The starting design was a nanobody of 119 residues, modelled against a largely helical surface of an HNH endonuclease from Actinomycetes. Every structure and binding outcome described here was computed, and none was measured.

Target sequence: MSIISLPTVSSEDPSPADLAAIEREWPLIAADLDLLNAEIACLIAGPNVSALDWRRIRRAERRVLTVGRELANDSETVNEGAA

Starting nanobody sequence: QVQLQESGGGLVQPGGSLRLSCAASGFTFSDYAMSWVRQAPGEGREWVSSIGKYAGITYYADSVKGRFTIARDNVKNTLYLLMDSLKSDDTAVYYCARVDYYDDPDISWGQGTQVTVSS

Predicted starting complex, target first:
């Protein structure tokens, strides 16, 4: 499964900065893909979508928000913008 | 209120290319993931590709990976599907779709655009 290739369309090796950004964002990217997969299940079910399908989406979104909050908290210790 | 209008379909030879568009209105486009789903005659719906509301996050069905590219323009409220190396198996009506899972969950669909790949 290659999530990283989506944000970068390149045949070159990633730079050290690119690798660091990917590692920092990876949990959010993975959570967002889980949310997209839950949405895809609803799309395939169409009119047959169930209450369980909708609950699965909402659980996945809560995880995206939790992961996003955790990443924001971690970044608060890094810097304040340069002057 | 929510409106999705697909366009860009047509007749194309195998190996050819097409660009589909989906004009969106009646909602804040940038707040939603968007998807392409296709349906061939006599078959169920097949998910093709999705693009998340976070920039740069895209996902593809194995059957189209490497040949199709999903993109969005949040300024023009437009979803795109760039289709290359088309095969007869890609013949279908293509729909853009929005899943809204908040207070009143629903799926919004366009009316579809026909893509026909024939030699």
């Amino acid at each position: 499964m290659s999530i990283i290739s989506l944000p970068t369309v390149s045949s070159e090796d990633p730079s050290p900065a690119d690798l660091a950004a990917i590692e920092r964002e990876w949990p959010l990217i993975a959570a967002d893909l889980d949310l997209l997969n839950a949405e895809i299940a609803c799309l395939i079910a169409g009119p047959n979508v169930s209450a369980l399908d909708w609950r699965r989406i909402r659980r996945a979104e809560r995880r995206v928000l939790t992961v996003g909050r955790e990443l924001a908290n971690d970044s608060e210790t890094v810097n304040e913008g340069a002057a | 209120q929510v409106q999705l209008q697909e366009s860009g379909g047509g007749l194309v030879q195998p190996g050819g290319s097409l660009r589909l568009s989906c004009a969106a209105s009646g909602f804040t486009f940038s707040d939603y993931a968007m998807s392409w789903v296709r349906q061939a005659p006599g078959e169920g719906r097949e998910w093709v590709s999705s693009i998340g509301k976070y920039a740069g996050i895209t996902y593809y069905a194995d059957s189209v990976k490497g040949r199709f590219t999903i993109a969005r323009d949040n300024v023009k409220n437009t979803l795109y599907l760039l289709m290359d190396s088309l095969k007869s198996d890609d013949t279908a009506v293509y729909y853009c779709a929005r899943v809204d899972y908040y207070d009143d969950p629903d799926i919004s669909w366009g009316q579809g655009t026909q893509v026909t790949v024939s030699s």

Residues are numbered sequentially along each chain, without an antibody numbering scheme. The binder's framework residues Val37, Trp47 and Trp109 covered a hydrophobic patch formed by target Ile40, Leu43 and Ile44. In its CDR2 loop, Tyr54 met target Val64, while Ile57 and Tyr59 lay along the target from Ile29 to Ile40. In CDR3, Val99, Tyr101, Pro105 and Ile107 gathered around target Trp54, and both Tyr101 and Tyr102 formed hydrogen bonds to target Glu61.

## Round 1: Asp106Arg

Asp106Arg reversed the charge of a CDR3 residue that only grazed target Trp54. Its effect was to leave predicted binding about as it was. The arginine remained just as peripheral, suggesting that charge mattered little here, and the starting design stayed the current lead.

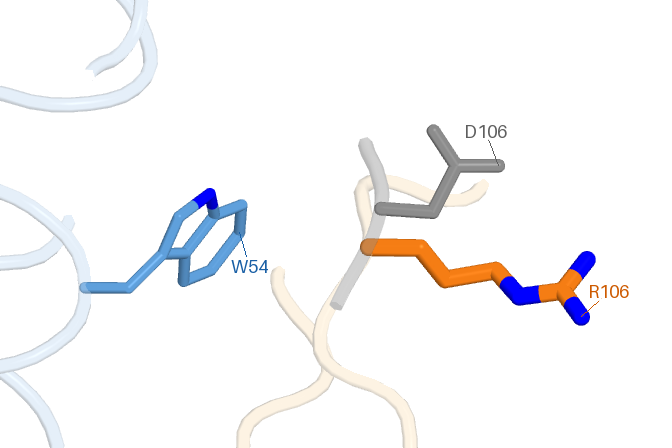
Asp106Arg beside target Trp54, with the old side chain in gray, the new one in orange and the target in blue. Throughout, dashed lines are the polar contacts of just the one model drawn; a bond that most other predictions lack is treated as absent in the text.

## Round 2: Ala55Val, Asp104Asn and Asp106Ser

Ala55Val in CDR2 was combined with Asp104Asn and Asp106Ser in CDR3. Of the old residues, only Asp106 reached the target, brushing Trp54. The variant's predicted affinity increased, and it became the current lead.

Val55 rested against target Leu28, Ile29 and Asp32, and its backbone formed a hydrogen bond to that aspartate. Neither CDR3 replacement gained a contact. The new foothold in CDR2 was a plausible cause, although its effect could not be separated from the removal of two negative charges.

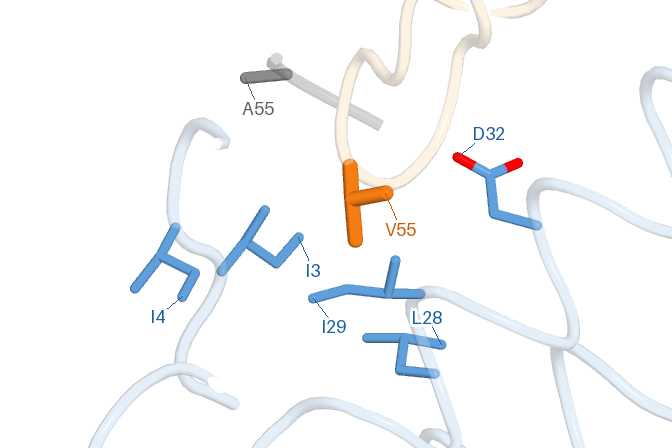
Ala55Val near target Leu28, Ile29 and Asp32, with the old binder laid onto the new pose.

## Round 3: Phe29Val and Ile51Val

Phe29Val shrank a CDR1 residue with no lasting target contact, and Ile51Val shortened a CDR2 residue that skimmed target Leu36. Introducing the pair improved modelled binding, and both were carried forward.

Neither valine engaged the target, so their own contacts did not explain the gain. Elsewhere in the binder, the Tyr54 backbone formed a hydrogen bond to target Asp32, Ala97 met target Leu43, and Tyr59 exchanged target Ile40 for Leu36. The benefit may therefore have come indirectly, through how the loops settled.

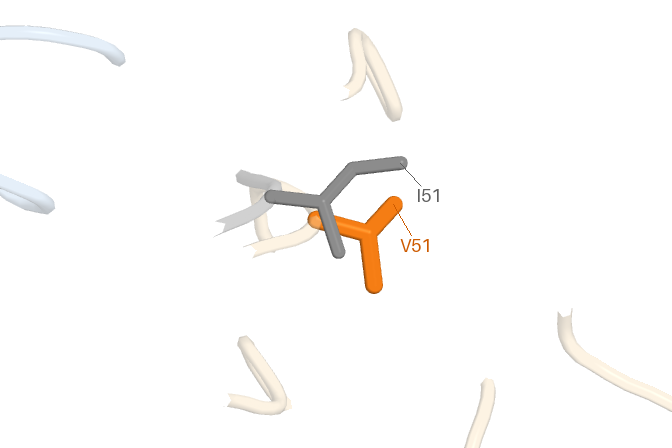
Ile51Val, with no target residue near enough to be drawn.

## Round 4: Ser35Ala, Val99Asn and Ile107Val

Ser35Ala, Val99Asn and Ile107Val altered three binder residues around target Leu43. Ser35 in CDR1 had touched it lightly, whereas Val99 had packed against it along with target Glu39 and Trp54, and Ile107 along with target Cys42. What these replacements did was greatly weaken predicted binding, and they were dropped.

The binder shifted, with Asn99 retaining only target Glu39 and Val107 only target Leu43. A polar amide and a shorter side chain probably covered this hydrophobic surface poorly, though their separate effects were unknown.

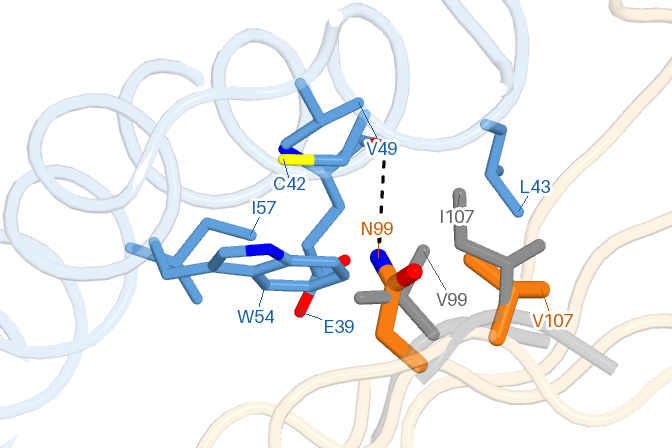
Val99Asn and Ile107Val among target Glu39, Cys42, Leu43 and Trp54.

## Round 5: Pro105Val

Pro105Val replaced a CDR3 proline that lay against target Trp54. The variant's computed affinity decreased, so the proline was retained. Valine met the same tryptophan, leaving the loss unexplained by contacts. Because proline restricts the backbone, it may have helped hold the loop in a suitable shape.

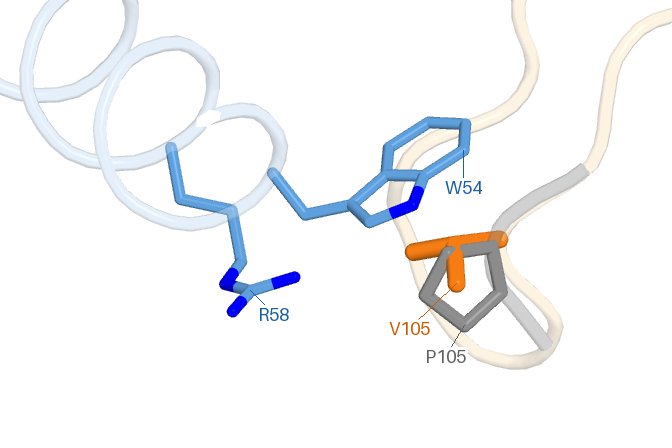
Pro105Val beside target Trp54 and Arg58.

## Round 6: Val55Lys and Asp100Phe

Val55Lys placed a charge where valine had met target Leu28, Ile29 and Asp32, while Asp100Phe changed a CDR3 residue at the fringe of target Trp54. Together they brought no appreciable shift in predicted binding, and neither was kept.

Lys55 gave up the valine's contacts for a salt bridge with target Glu25, and Phe100 stayed marginal. Binder Tyr54 picked up target Leu28 and Ile29, although it and Lys53 lost polar links to target Glu61. Gains and losses apparently balanced.

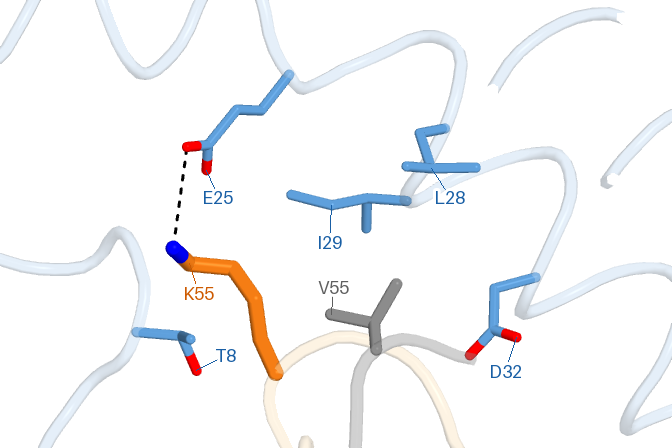
Val55Lys near target Glu25, Leu28, Ile29 and Asp32.

## Round 7: Tyr54His, Val55Pro and Val99Ala

This round combined Tyr54His, Val55Pro and Val99Ala. In the current lead, Tyr54 spanned target Asp32, Leu35, Glu61, Val64 and Leu65, Val55 met target Leu28, Ile29 and Asp32, and Val99 sat among target Glu39, Leu43 and Trp54. The effect was to weaken modelled binding severely, and the variant was set aside.

In a shifted pose, His54 reached only target Leu28 and Asp32, Pro55 had no stable partner, and Ala99 kept only target Glu39. Smaller side chains and proline's lack of a backbone NH could each have contributed.

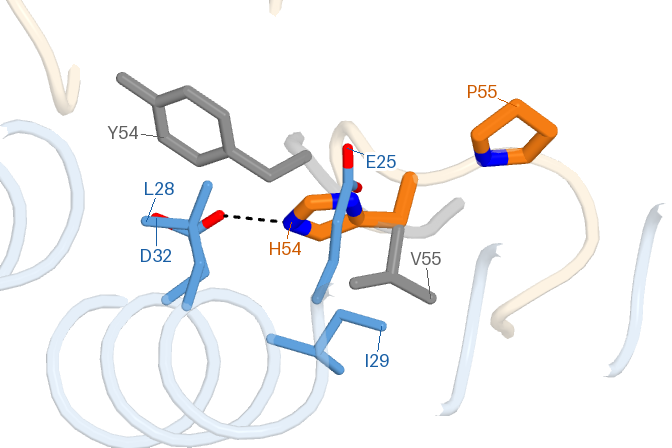
Tyr54His and Val55Pro near target Glu25, Leu28, Ile29 and Asp32, with the old binder laid onto the new pose.

## Round 8: Ser35Ile, Val55Asn and Val99Asn

Ser35Ile added bulk at the edge of target Leu43. Val55Asn and Val99Asn put amides in place of the valines facing target Ile29 and Leu43, respectively. Predicted affinity fell sharply, and the current lead stood.

No reliable pose emerged, so new contacts could not be assigned. Polar groups against hydrophobic surfaces and crowding at binder position 35 were both possible causes.

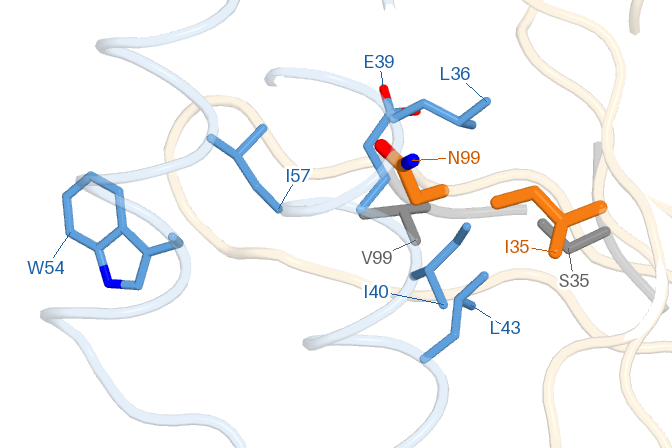
Val99Asn and Ser35Ile with target Leu36, Glu39, Leu43 and Trp54.

## Round 9: Ser106Val

Ser106Val made a CDR3 residue that brushed target Trp54 hydrophobic. Introducing it produced no real change in expected binding, and serine was retained. Valine engaged the tryptophan no more firmly, consistent with a tolerant position at the rim of the interface.

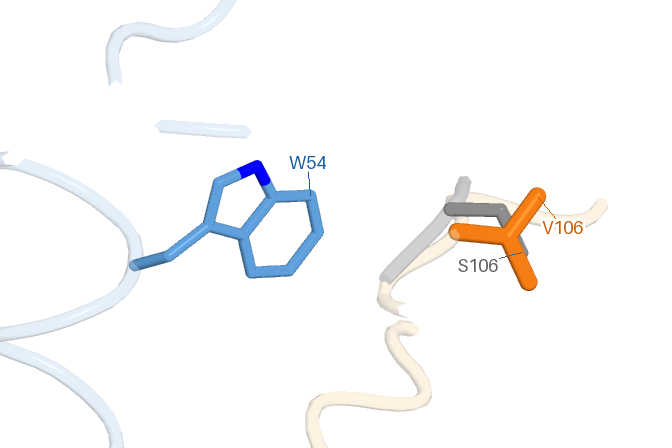
Ser106Val beside target Trp54.

## Round 10: Tyr101Trp

Tyr101Trp enlarged a CDR3 residue that contacted target Leu35, Trp54 and Ile57 and was hydrogen-bonded to target Glu61. What the larger ring did was weaken predicted binding, so it was not adopted.

Trp101 still lay against target Ile57 and Glu61, but the hydrogen bond and the other packing disappeared. Tyrosine probably suited the site because its ring fitted the hydrophobic neighbours while its hydroxyl could reach the carboxylate.

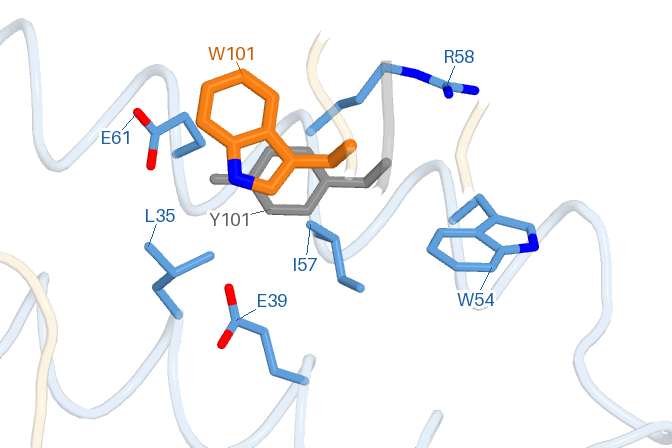
Tyr101Trp among target Leu35, Trp54, Ile57 and Glu61.

## Round 11: Tyr59Val and Val99Lys

Tyr59Val removed a CDR2 ring resting on target Leu33 and Leu36, and Val99Lys changed the residue between target Glu39, Leu43 and Trp54. The variant's computed affinity dropped steeply, and it was discarded.

The binder could not be placed with confidence. Burying a lysine may have been costly even beside a glutamate, although loss of the ring could also have mattered.

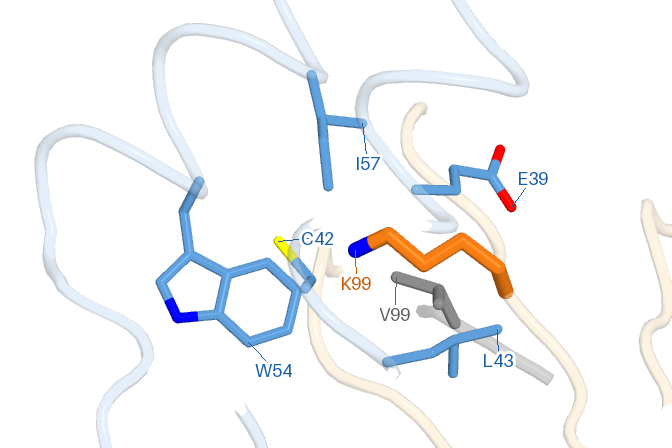
Val99Lys near target Glu39, Leu43 and Trp54, with the variant laid onto the earlier design's pose.

## Round 12: Gly52Ser

Gly52Ser added a small polar side chain to CDR2, where glycine had scarcely reached target Asp32 and Leu36. With it came an improvement in predicted binding, and the variant became the current lead.

Ser52 formed a hydrogen bond to target Asp32, and binder Arg45 gained one to the backbone of target Leu43. The credit belonged to this lone replacement, most likely because a hydroxyl is a good donor to a carboxylate.

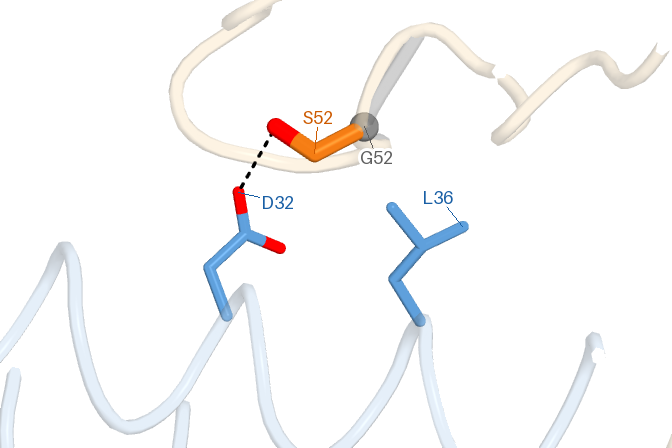
Gly52Ser beside target Asp32 and Leu36.

## Round 13: Ser52Arg and Tyr59Leu

Ser52Arg replaced the serine bonded to target Asp32, and Tyr59Leu replaced the ring on target Leu33 and Leu36. Their effect was to leave modelled binding much the same, and neither was carried forward.

The pose moved, with Arg52 forming salt bridges to target Asp32 and Glu39 and Leu59 preserving the tyrosine's contacts. The new ion pairs may have been offset by losses elsewhere, including the bridge from binder Lys53 to target Glu61.

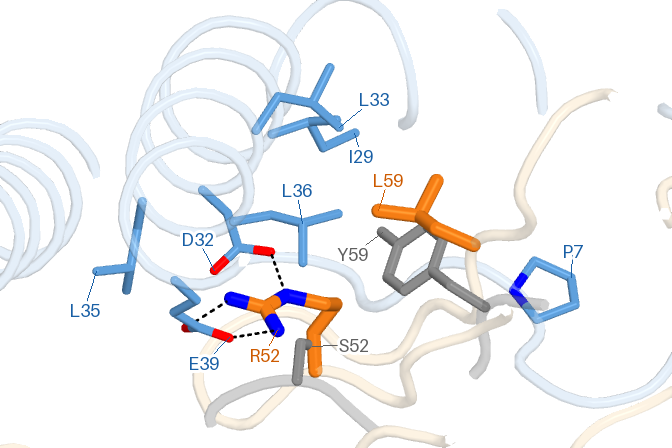
Tyr59Leu and Ser52Arg near target Asp32, Leu33, Leu36 and Glu39.

## Round 14: Val99Ile and Ser106Arg

Val99Ile lengthened the side chain among target Glu39, Leu43 and Trp54, while Ser106Arg changed the residue skirting that tryptophan. Predicted affinity was roughly maintained, and the current lead was unchanged.

Ile99 kept the valine's partners and added target Ile57, whereas Arg106 remained peripheral. The site seemed to accept a slightly larger branched hydrophobic residue without evident benefit.

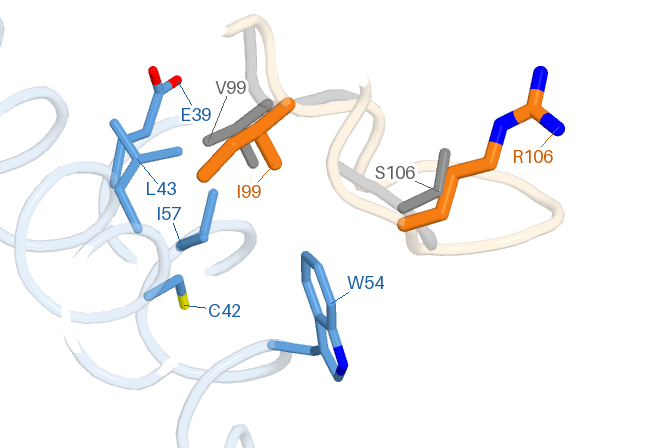
Val99Ile and Ser106Arg with target Glu39, Leu43, Trp54 and Ile57.

## Round 15: Ser50Phe, Tyr54Thr and Tyr102Ser

Ser50Phe enlarged a CDR2 residue lying against target Leu36. Tyr54Thr and Tyr102Ser removed two tyrosines hydrogen-bonded to target Glu61, the former also covering target Asp32, Leu35, Val64 and Leu65. Introducing all three gave a large decline in expected binding, and none was kept.

There was no dependable pose to inspect. Crowding at binder position 50, lost aromatic packing and lost hydrogen bonds were all plausible explanations.

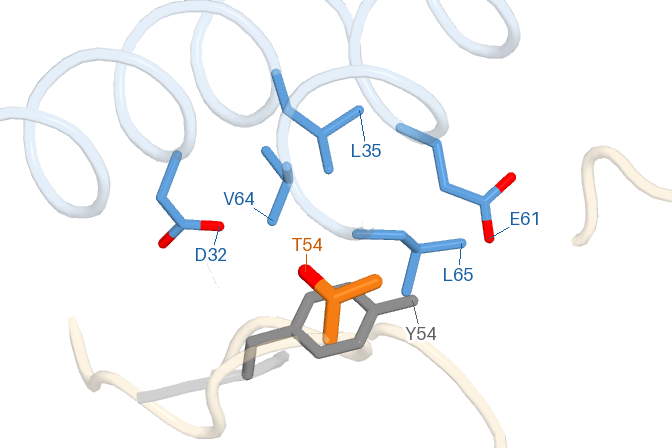
Tyr54Thr with target Asp32, Leu35, Glu61, Val64 and Leu65.

## Round 16: Ser52Gly and Ser106Asp

Ser52Gly and Ser106Asp restored two starting residues, removing one serine bonded to target Asp32 and another that grazed target Trp54. What the pair did was weaken predicted binding, so both serines stayed.

Gly52 lost the hydrogen bond, while Asp106 remained marginal. Given the earlier tolerance at position 106, the missing hydroxyl at position 52 was the likelier cause.

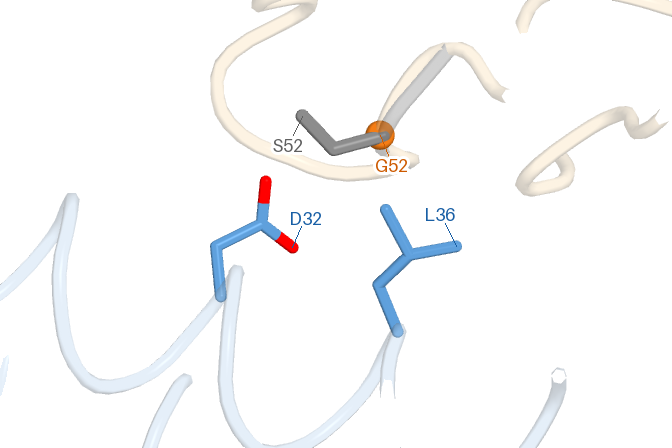
Ser52Gly beside target Asp32 and Leu36.

## The resulting design and the target's preferences

The best design overall came from round 12 and carried Phe29Val, Ile51Val, Gly52Ser, Ala55Val, Asp104Asn and Asp106Ser. Its predicted binding was far better than that of the starting design, although its interface was modelled with only moderate confidence.

Final nanobody sequence: QVQLQESGGGLVQPGGSLRLSCAASGFTVSDYAMSWVRQAPGEGREWVSSVSKYVGITYYADSVKGRFTIARDNVKNTLYLLMDSLKSDDTAVYYCARVDYYDNPSISWGQGTQVTVSS

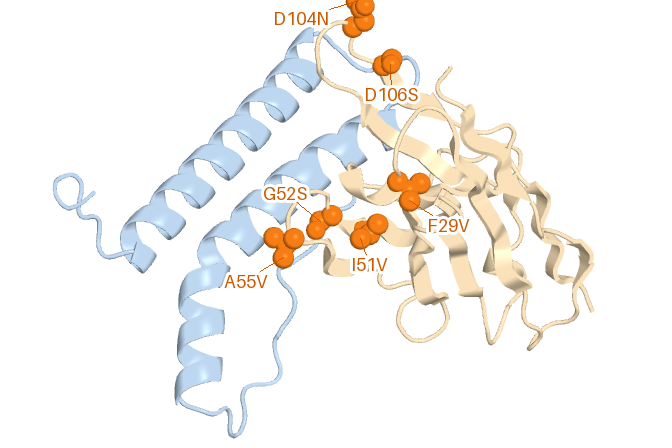
The whole final complex, with the target in pale blue, the binder in pale orange and the side chains that differ from the start as orange spheres.

The predictions favored hydrophobic cover over target Ile40, Leu43, Ile44 and Trp54, supplied by binder Val37, Trp47, Val99, Pro105, Ile107 and Trp109. Valine or isoleucine suited position 99, and proline was preferred to valine at 105. Around target Glu61, the favored arrangement used binder Lys53 and the tyrosines at 54, 101 and 102. Near target Asp32, a hydrogen-bond donor at binder position 52 was preferred to glycine, and serine sufficed. In combined replacements, binder position 55 accommodated valine or lysine and position 59 tyrosine or leucine. Position 106 was broadly tolerant.

The predictions argued against tryptophan at binder position 101. They also disfavored every variant with alanine, asparagine or lysine at 99 or without tyrosine at 54, although those replacements were only ever tested alongside others. On this evidence, a binder should keep the target's hydrophobic patch closely covered and offer hydrogen-bond donors to its Asp32 and Glu61.